The target here is a phage protein from Bhargavaea, possibly only one domain of it, and the binder is a nanobody. Each verdict below, like each structure behind it, is a prediction model's opinion of the interface, and nothing has been measured at the bench.

Target sequence: MNDDVLKKSETNETTYLGESRERIRRKLELLLETIPEGIEKAESGDTEYTAAYLSAIEKIIIAILEEEAIAFERLVTRQE

Where does the nanobody sit? Its modelled site lies entirely on helices of the target, running from Arg23 through Glu37 and from Tyr49 through Ala63. The surface is mixed: Arg23, Arg26, Lys27 and Lys59 are positively charged, Glu33 and Glu37 are negative, and Leu30, Ala52, Tyr53, Ala56 and Ile60 offer greasy or aromatic surface. The binder meets it with all three CDR loops and a few framework residues.

Starting binder sequence: EVQLVESGGGLVQAGGSLRLSCVASGIIPNPALLAWYRQPPGNERDWVATILVSVTYYADSVKGRFTVSRDNAKNTLYLQMNSLEPEDTATYYCWDLLRDIWGQGTLVTVSS

Modelled complex:
């Protein structure tokens, strides 16, 4: 394989993986900002808010897990 | 394709107010997961405010001065900015958390 083609391919994957980590970090940091309010609402018995908040958390976690699965697949496909 | 378009930026004097809009094109099945970020000139992009479902969250630096709201019928997220200071000068971006999509940004310049 041509060295230029190999280097370009490796650079594209490294850029994708770096951007993927940043997207995950951003989602996690946002979740952290919301946790104190989530606790307060649960303690006050606001069941409607708590249910909606847990649903939002679930969606965010699913998005993170999907991001990780795509990143893993790229690594495995590249090695083969 | 889903796009986010910010508007409402401009030049304002310190102490003034601006209202930014972020209009989402396409279908957004869960409109509750949008955020505002800003990038001051020569600096990194910083979080400003978020609405999750029905609750709003703010960075300490804007708390009490900025208010985020949403109009689901218009697929629009708003940022009301009051008591603006020169330190609020930045390009303001809307971010869709689930799709990881950014708008093009709208410039806010606050003069002293």
């Amino acid at each position: 394989m041509n060295d230029d083609v190999l280097k370009k391919s490796e650079t594209n994957e490294t850029t994708y993986l770096g951007e993927s980590r940043e997207r995950i970090r951003r989602k996690l940091e946002l979740l952290l900002e919301t946790i104190p309010e989530g606790i307060e609402k649960a303690e006050s018995g606001d069941t409607e808010y708590t249910a909606a908040y847990l649903s939002a958390i679930e969606k965010i976690i699913i998005a993170i897990l999907e991001e990780e699965a795509i990143a893993f697949e790229r690594l495995v496909t590249r090695q083969e | 394709e889903v796009q986010l378009v910010e508007s409402g930026g401009g030049l304002v004097q310190a102490g003034g107010s601006l209202r930014l809009s972020c209009v989402a094109s396409g279908i957004i099945p869960n409109p509750a997961l949008l955020a505002w970020y800003r990038q001051p000139p020569g600096n990194e992009r910083d979080w400003v405010a978020t609405i999750l479902v029905s609750v709003t969250y703010y960075a300490d630096s804007v708390k009490g001065r900025f208010t985020v709201s949403r109009d689901n019928a218009k697929n629009t997220l708003y940022l009301q900015m009051n008591s603006l200071e020169p330190e609020d000068t930045a390009t303001y971006y809307c971010w869709d958390l689930l799709r990881d999509i950014w708008g093009q940004g709208t410039l806010v310049t606050v003069s002293s």

This starting design is the first baseline. Each round tests an edit on the current baseline, and an edit is carried forward only if it is predicted to improve on it.

Asn30 in the binder's CDR1 rests against the target's Lys59. Would the N30Y variant bind the target weaker than the baseline, or stronger?

Probably neither; the two are predicted to be roughly equal, so Asn30 stays. Tyr30 makes only slight contact with Lys59. Both side chains carry a polar group that a lysine can tolerate, which may be why little changes.

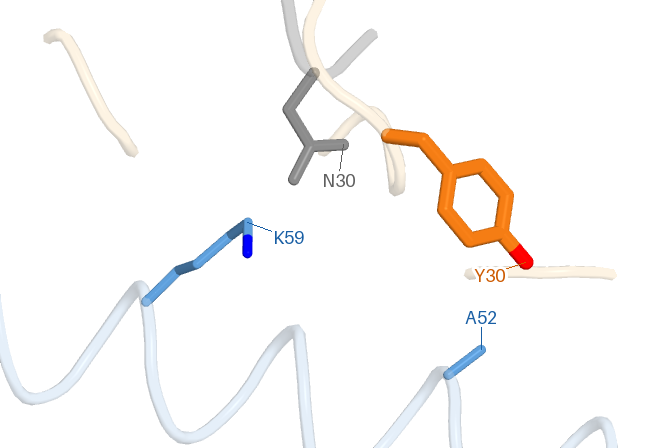
N30Y beside the target's Ala52 and Lys59, with the old side chain in gray, the new one in orange and the target's residues in blue. Here and below, any dashes link polar atoms that lie close in one sampled model; the text follows the consensus of the predictions, so the two can differ.

The same CDR1 residue, Asn30, still lies against Lys59 of the target. How does N30V change affinity for the target?

It probably lowers it, by the model's estimate, and the baseline is unchanged. The model cannot place Val30 with confidence, so there are no new contacts to read. A plausible reason is polarity: valine, unlike asparagine or tyrosine, has nothing polar to offer a charged lysine.

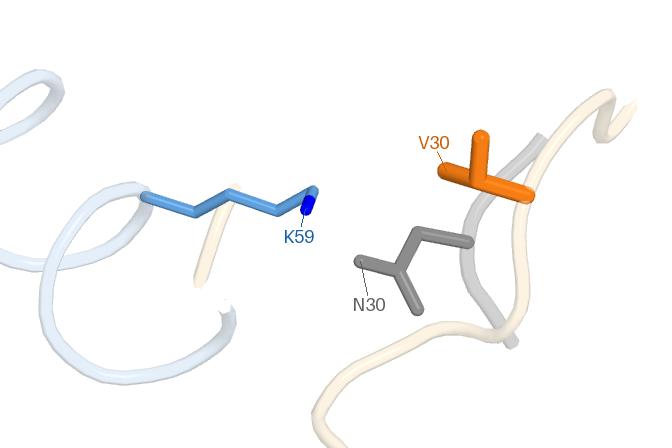
N30V near the target's Lys59, with the variant laid onto the earlier design's pose.

Thinking about T50Y for the binder: is it worth it? Thr50 is in CDR2, where it sits against the target's Leu30.

Probably not; binding is predicted to fall, and Thr50 is kept. The position of Tyr50 is too uncertain to assign contacts. Tyrosine is much larger than threonine, and the space beside Leu30 may not accommodate it.

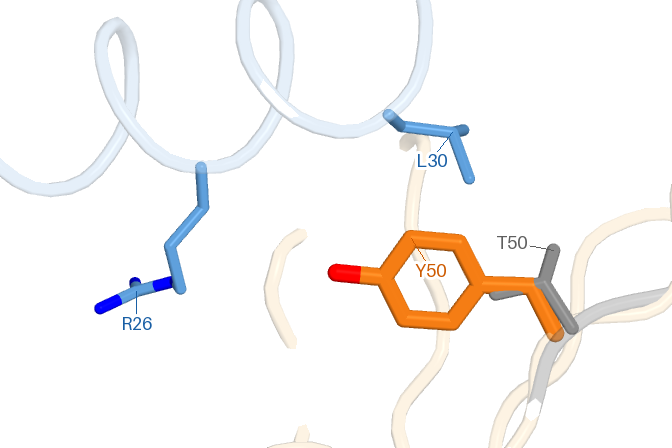
T50Y near the target's Arg26 and Leu30.

Ser54, also in CDR2, makes only light contact with the target's Tyr49. Would the S54I variant bind the target weaker than the baseline, or stronger?

Weaker, most likely, according to the prediction, so Ser54 remains. No reliable placement emerges for Ile54. Since the serine does so little at the interface, the contacts do not explain the drop.

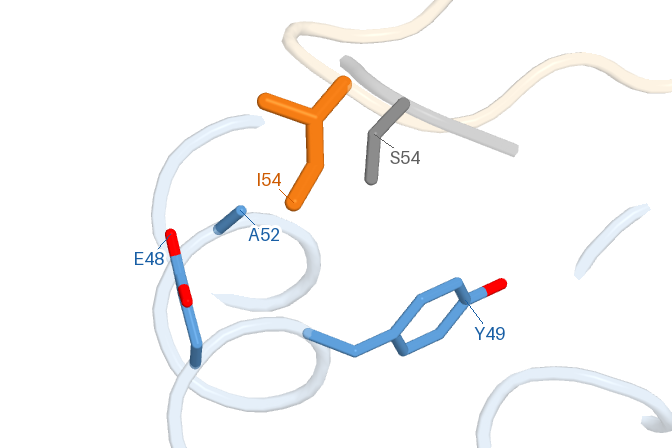
S54I near the target's Glu48, Tyr49 and Ala52.

Back at CDR2 residue Thr50, which still packs against the target's Leu30, the edit is now to lysine. How does T50K change affinity for the target?

It probably lowers it, the model suggests, and the baseline again keeps Thr50. Lys50 has no trustworthy pose. Like tyrosine it is larger than threonine, and it also brings a charge that greasy Leu30 cannot satisfy; either could contribute.

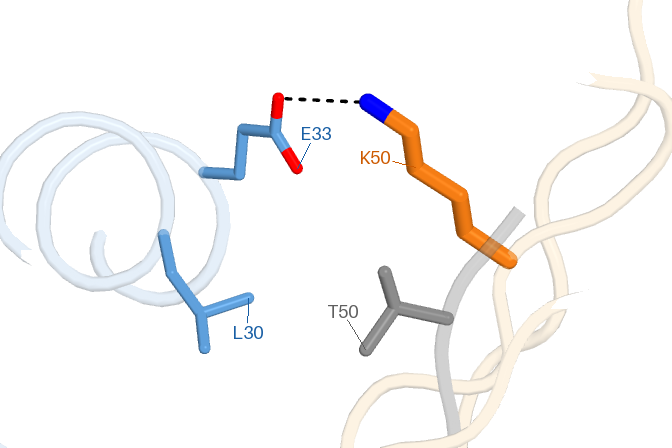
T50K near the target's Leu30 and Glu33.

Thinking about V55Y for the binder: is it worth it? Val55, in CDR2, packs against Glu37 and Tyr49 of the target.

Probably not; a loss of binding is predicted, and Val55 stays. The model is unsure where Tyr55 goes, so its contacts cannot be listed. The likeliest problem is size, as tyrosine is far bulkier than valine.

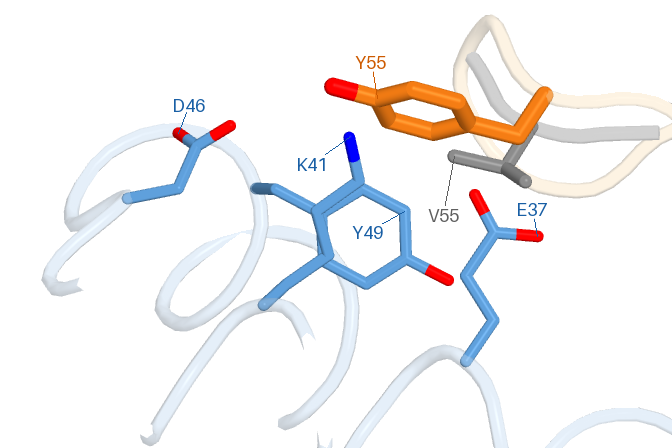
V55Y near the target's Glu37, Lys41, Asp46 and Tyr49.

Tyr57 of CDR2 lies against the target's Thr34 and Glu37 and hydrogen-bonds to Tyr49. The edit Y57F removes only its hydroxyl group. Would the variant bind the target weaker than the baseline, or stronger?

Stronger, most likely, in the model's view, and Phe57 becomes part of the baseline. The hydrogen bond is gone, but the ring now packs on Thr34, Glu37, Tyr49 and Tyr53. Elsewhere, the binder's Leu52 trades Thr34 for Ala56 and Trp95 reaches Leu30, while Tyr37 leaves Arg26 and Asp100 loses its salt bridge with Lys27. A greasier ring probably suits the two target tyrosines better.

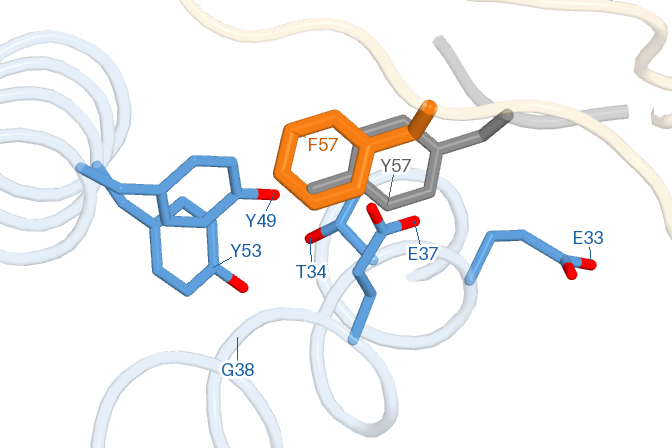
Y57F among the target's Glu33, Thr34, Glu37, Gly38, Tyr49 and Tyr53.

With Phe57 in place, CDR2 residue Val55 touches only Tyr49 of the target. How does V55L change affinity for the target?

It probably raises it, so the predicted gain carries Leu55 into the baseline. Leu55 packs on Tyr49, Ala52 and Tyr53. The binder's Tyr37 also gains Leu30, though Leu52 gives up Tyr53. The likely reason is simple: leucine is slightly larger than valine and covers more of this greasy patch.

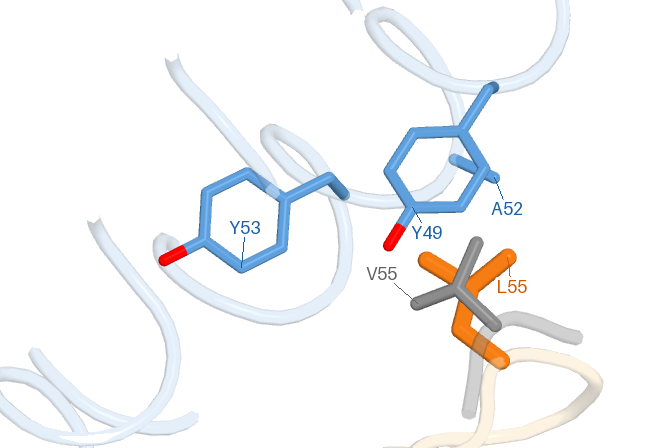
V55L beside the target's Tyr49, Ala52 and Tyr53.

Thinking about L55P for the binder: is it worth it? The current Leu55, in CDR2, packs on the target's Tyr49, Ala52 and Tyr53.

Probably not; binding is predicted to fall, and Leu55 is retained. Pro55 touches the same three residues. Leu52 picks up Tyr53 and Tyr37 lets go of Leu30, a mixed exchange that does not clearly explain the loss. Proline's smaller side chain may fill the patch less well.

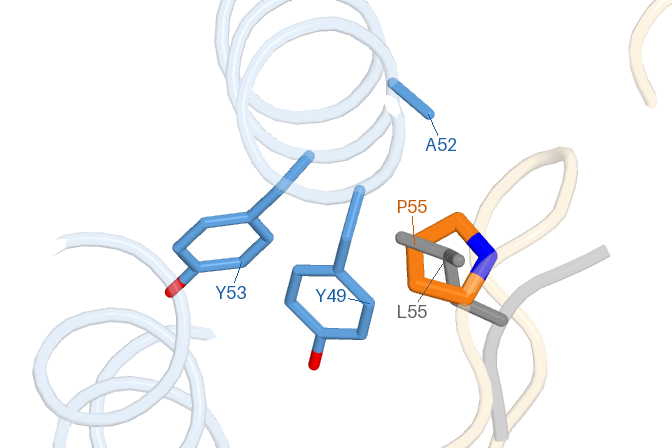
L55P beside the target's Tyr49, Ala52 and Tyr53.

Asp100, in CDR3, packs on the target's Arg23 and forms a salt bridge with Arg26. Would the D100Y variant bind the target weaker than the baseline, or stronger?

Weaker, most likely, and by a wide margin in the prediction, so Asp100 stays. Tyr100 has no dependable placement. It is much bulkier than aspartate, which is a likely source of trouble, and it cannot supply the negative charge that faced the arginines.

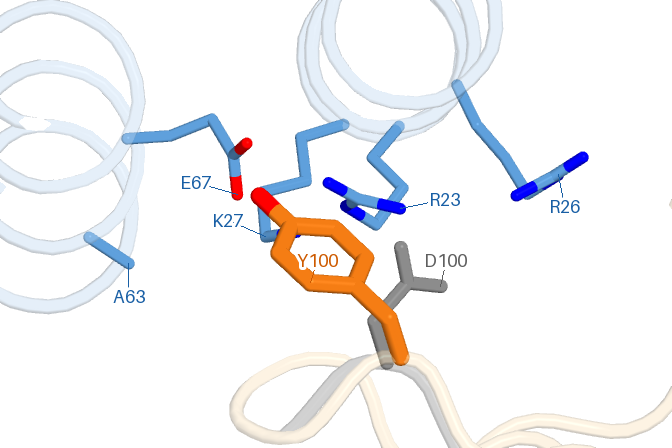
D100Y near the target's Arg23, Arg26, Lys27, Ala63 and Glu67, with the variant laid onto the earlier design's pose.

Leu97, in the middle of CDR3, packs on Lys27, Leu30 and Ile60 of the target. How does L97I change affinity for the target?

It probably raises it, the model predicts, and Ile97 joins the baseline. Ile97 keeps Leu30 and Ile60 but drops Lys27. Around it, the binder's Leu52 gains Tyr53 and Leu98 gains Ile60. The two side chains are equally large and greasy, so the benefit may lie in a slightly different shape; the contacts give only a partial account.

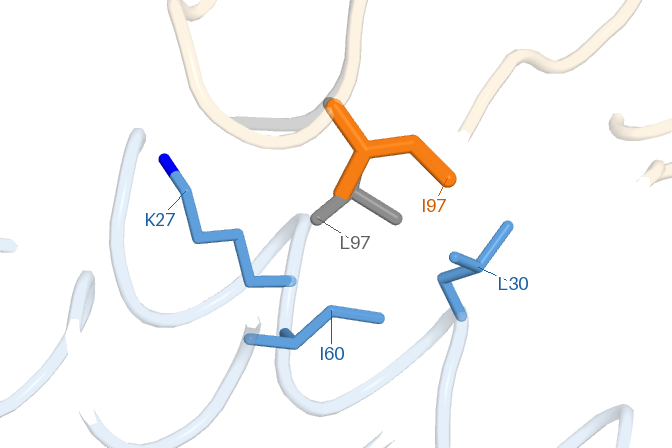
L97I near the target's Lys27, Leu30 and Ile60.

Thinking about L55R for the binder: is it worth it? Leu55 of CDR2 still covers the target's Tyr49, Ala52 and Tyr53.

Probably not; a large drop in binding is predicted, and the leucine remains. Arg55 cannot be positioned with confidence. Putting a long, charged side chain where a greasy one covered alanine and two tyrosines is the likely cause.

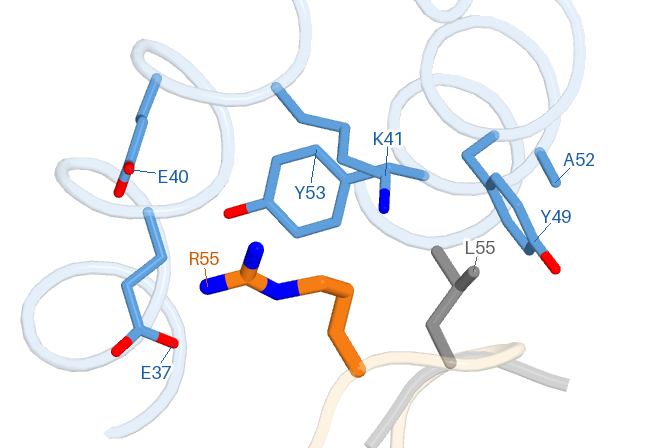
L55R near the target's Glu37, Glu40, Lys41, Tyr49, Ala52 and Tyr53.

The new CDR3 residue Ile97 packs on the target's Leu30 and Ile60. Would the I97D variant bind the target weaker than the baseline, or stronger?

Weaker, most likely, and the predicted loss is large, so Ile97 is kept. The model offers no firm pose for Asp97. A negative charge is a poor partner for leucine and isoleucine, and having Lys27 close by evidently does not make up for that in the prediction.

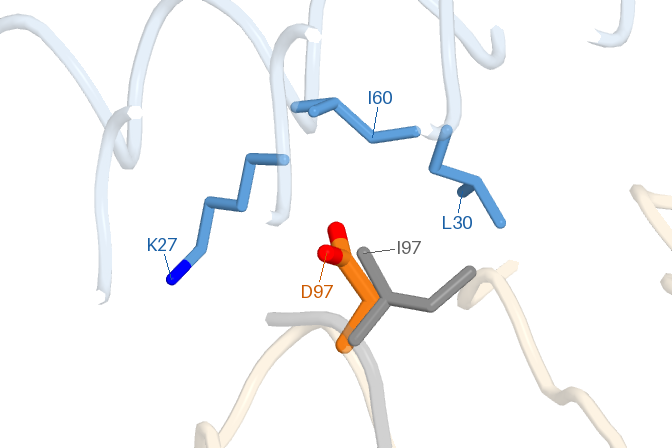
I97D near the target's Lys27, Leu30 and Ile60, with the variant laid onto the earlier design's pose.

Trp95, at the start of CDR3, spreads over the target's Arg26, Lys27 and Leu30. How does W95K change affinity for the target?

It probably lowers it, and sharply, by the model's reckoning; Trp95 stays in the baseline. Where Lys95 would settle is unclear. The edit swaps a broad aromatic surface for a positive charge facing an arginine and a lysine, so repulsion is a likely contributor.

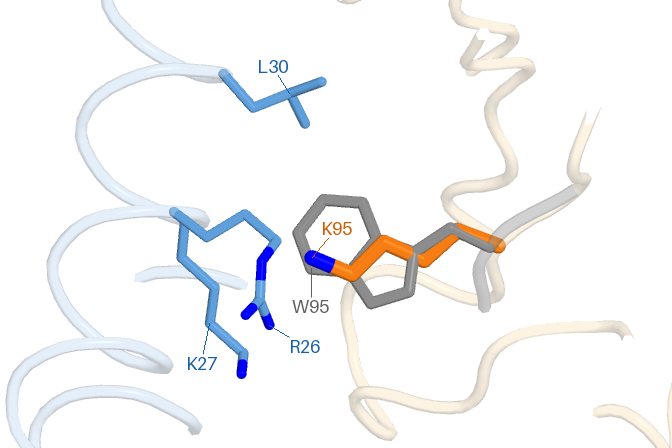
W95K near the target's Arg26, Lys27 and Leu30, with the variant laid onto the earlier design's pose.

Thinking about L55W for the binder: is it worth it? As before, Leu55 in CDR2 packs on the target's Tyr49, Ala52 and Tyr53.

Probably not; weaker binding is predicted, and Leu55 holds its place. Yet Trp55 touches more of the target: Gly38, Lys41, Ala42, Tyr49, Thr50 and Tyr53, with a hydrogen bond from its side chain to the backbone of Tyr49. Leu33 also gains Ala56, and Ser54 gains Tyr49. The contacts alone would not foretell a loss; tryptophan's bulk may carry a cost they do not show.

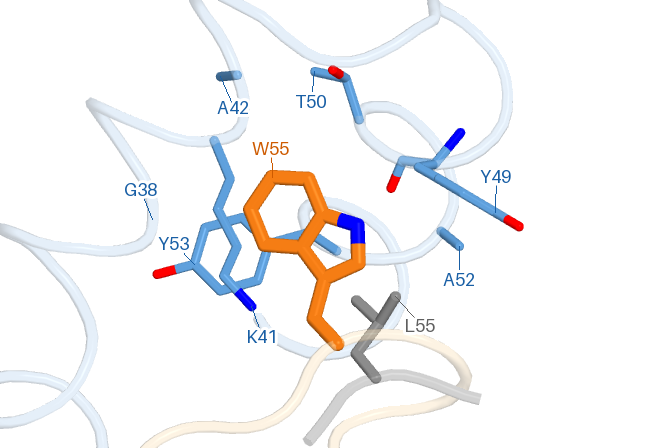
L55W among the target's Gly38, Lys41, Ala42, Tyr49, Thr50, Ala52 and Tyr53.

Leu55 and its three partners, Tyr49, Ala52 and Tyr53 of the target, come up once more. Would the L55I variant bind the target weaker than the baseline, or stronger?

Probably neither; the prediction puts them about level, and the baseline keeps leucine. Ile55 packs on the same three residues. It matches leucine in size and greasiness, which fits the lack of change.

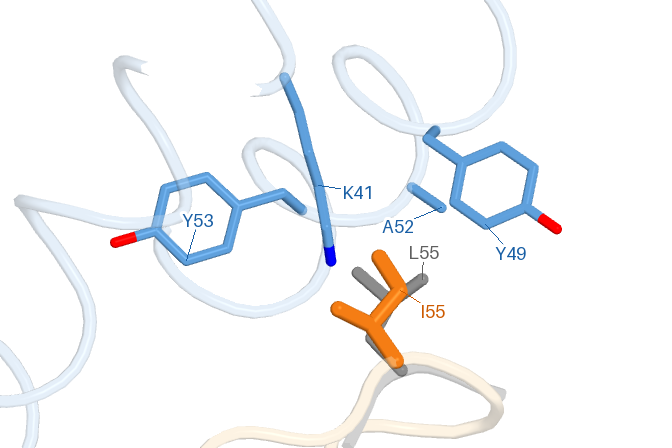
L55I near the target's Lys41, Tyr49, Ala52 and Tyr53.

Leu98, in CDR3, packs on Lys59 and Ile60 of the target. How does L98D change affinity for the target?

It probably leaves it unchanged, as far as the model can tell, so Leu98 stays. Asp98 only grazes Lys27, Lys59 and Ala63. Its negative charge near two lysines may offset the greasy contact given up at Ile60.

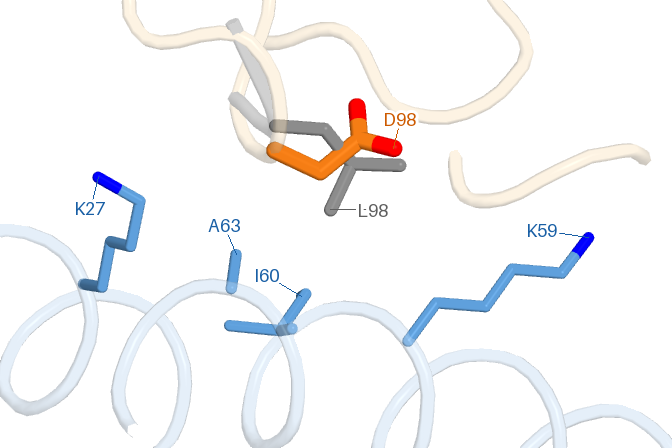
L98D near the target's Lys27, Lys59, Ile60 and Ala63.

Thinking about L33Y for the binder: is it worth it? Leu33, in CDR1, packs on the target's Ile60.

Probably, yes. A gain in binding is predicted, and Tyr33 enters the baseline. It packs on Ala56, Lys59 and Ile60. The binder's Leu52 swaps Tyr53 for Ile60, while Leu98 loses Lys59. The larger aromatic side chain likely helps by covering more of the target.

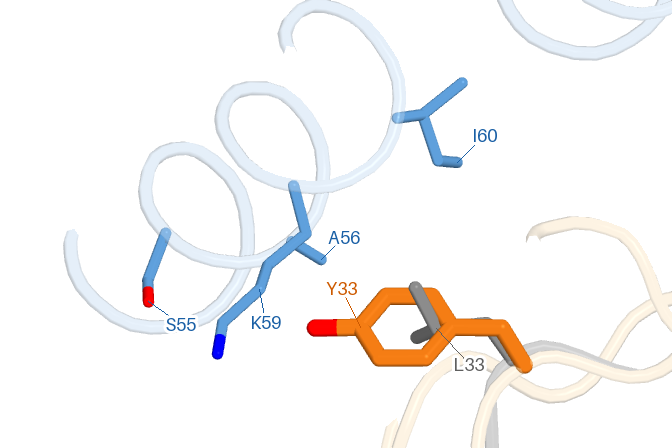
L33Y near the target's Ser55, Ala56, Lys59 and Ile60.

Asp100 of CDR3 now packs on the target's Arg23 and forms salt bridges with Arg26 and Lys27. Would the D100S variant bind the target weaker than the baseline, or stronger?

Probably neither; roughly equal binding is predicted, and Asp100 is kept. Ser100 still packs on Arg23 and hydrogen-bonds to Lys27, while the binder's Tyr37 gains Arg26. A small polar side chain seems able to stand in for the charged one here.

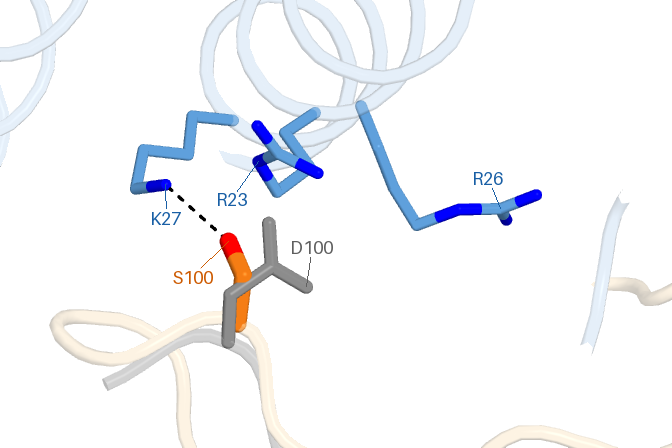
D100S near the target's Arg23, Arg26 and Lys27.

So which design comes out best? It is the starting nanobody with L33Y/V55L/Y57F/L97I, predicted to be far better than the start, with moderate confidence in its modelled interface.

Final binder sequence: EVQLVESGGGLVQAGGSLRLSCVASGIIPNPAYLAWYRQPPGNERDWVATILVSLTFYADSVKGRFTVSRDNAKNTLYLQMNSLEPEDTATYYCWDILRDIWGQGTLVTVSS

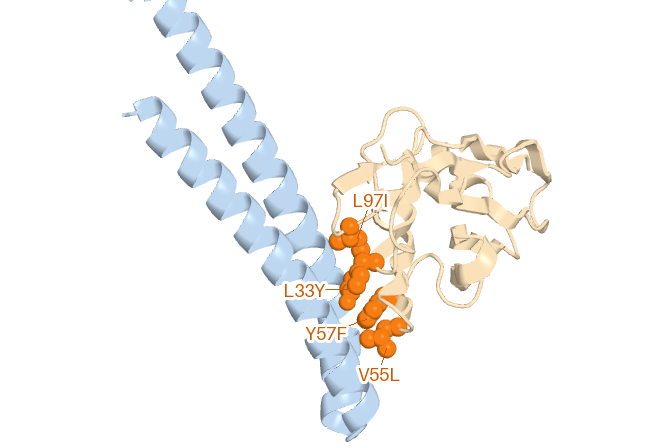
The whole final complex, with the target in pale blue, the binder in pale orange and the side chains that differ from the start as orange spheres.

What, then, does this target want from a binder? The predictions favor a greasy and aromatic core with suitable polar contacts at its edge. At position 55, a mid-sized greasy side chain, leucine or isoleucine, suits Tyr49, Ala52 and Tyr53; valine and proline seem too small, tyrosine and tryptophan too large, and arginine is strongly disfavored. At 57, phenylalanine is preferred to tyrosine even at the cost of a hydrogen bond. At 97, isoleucine edges out leucine against Leu30 and Ile60, and aspartate is to be avoided. At 33, tyrosine reaches more of the target than leucine does.

Near the positive residues, Trp95 should stay aromatic rather than become lysine. Position 100 favors something small and polar, aspartate or serine, over tyrosine. Threonine at 50 is better left alone than enlarged to tyrosine or lysine. Position 30 accepts asparagine or tyrosine but not valine, position 98 tolerates leucine or aspartate, and isoleucine at 54 is disfavored for reasons the contacts leave open. More contacts do not guarantee a better prediction, as tryptophan at 55 shows, and all of this advice still awaits a laboratory test.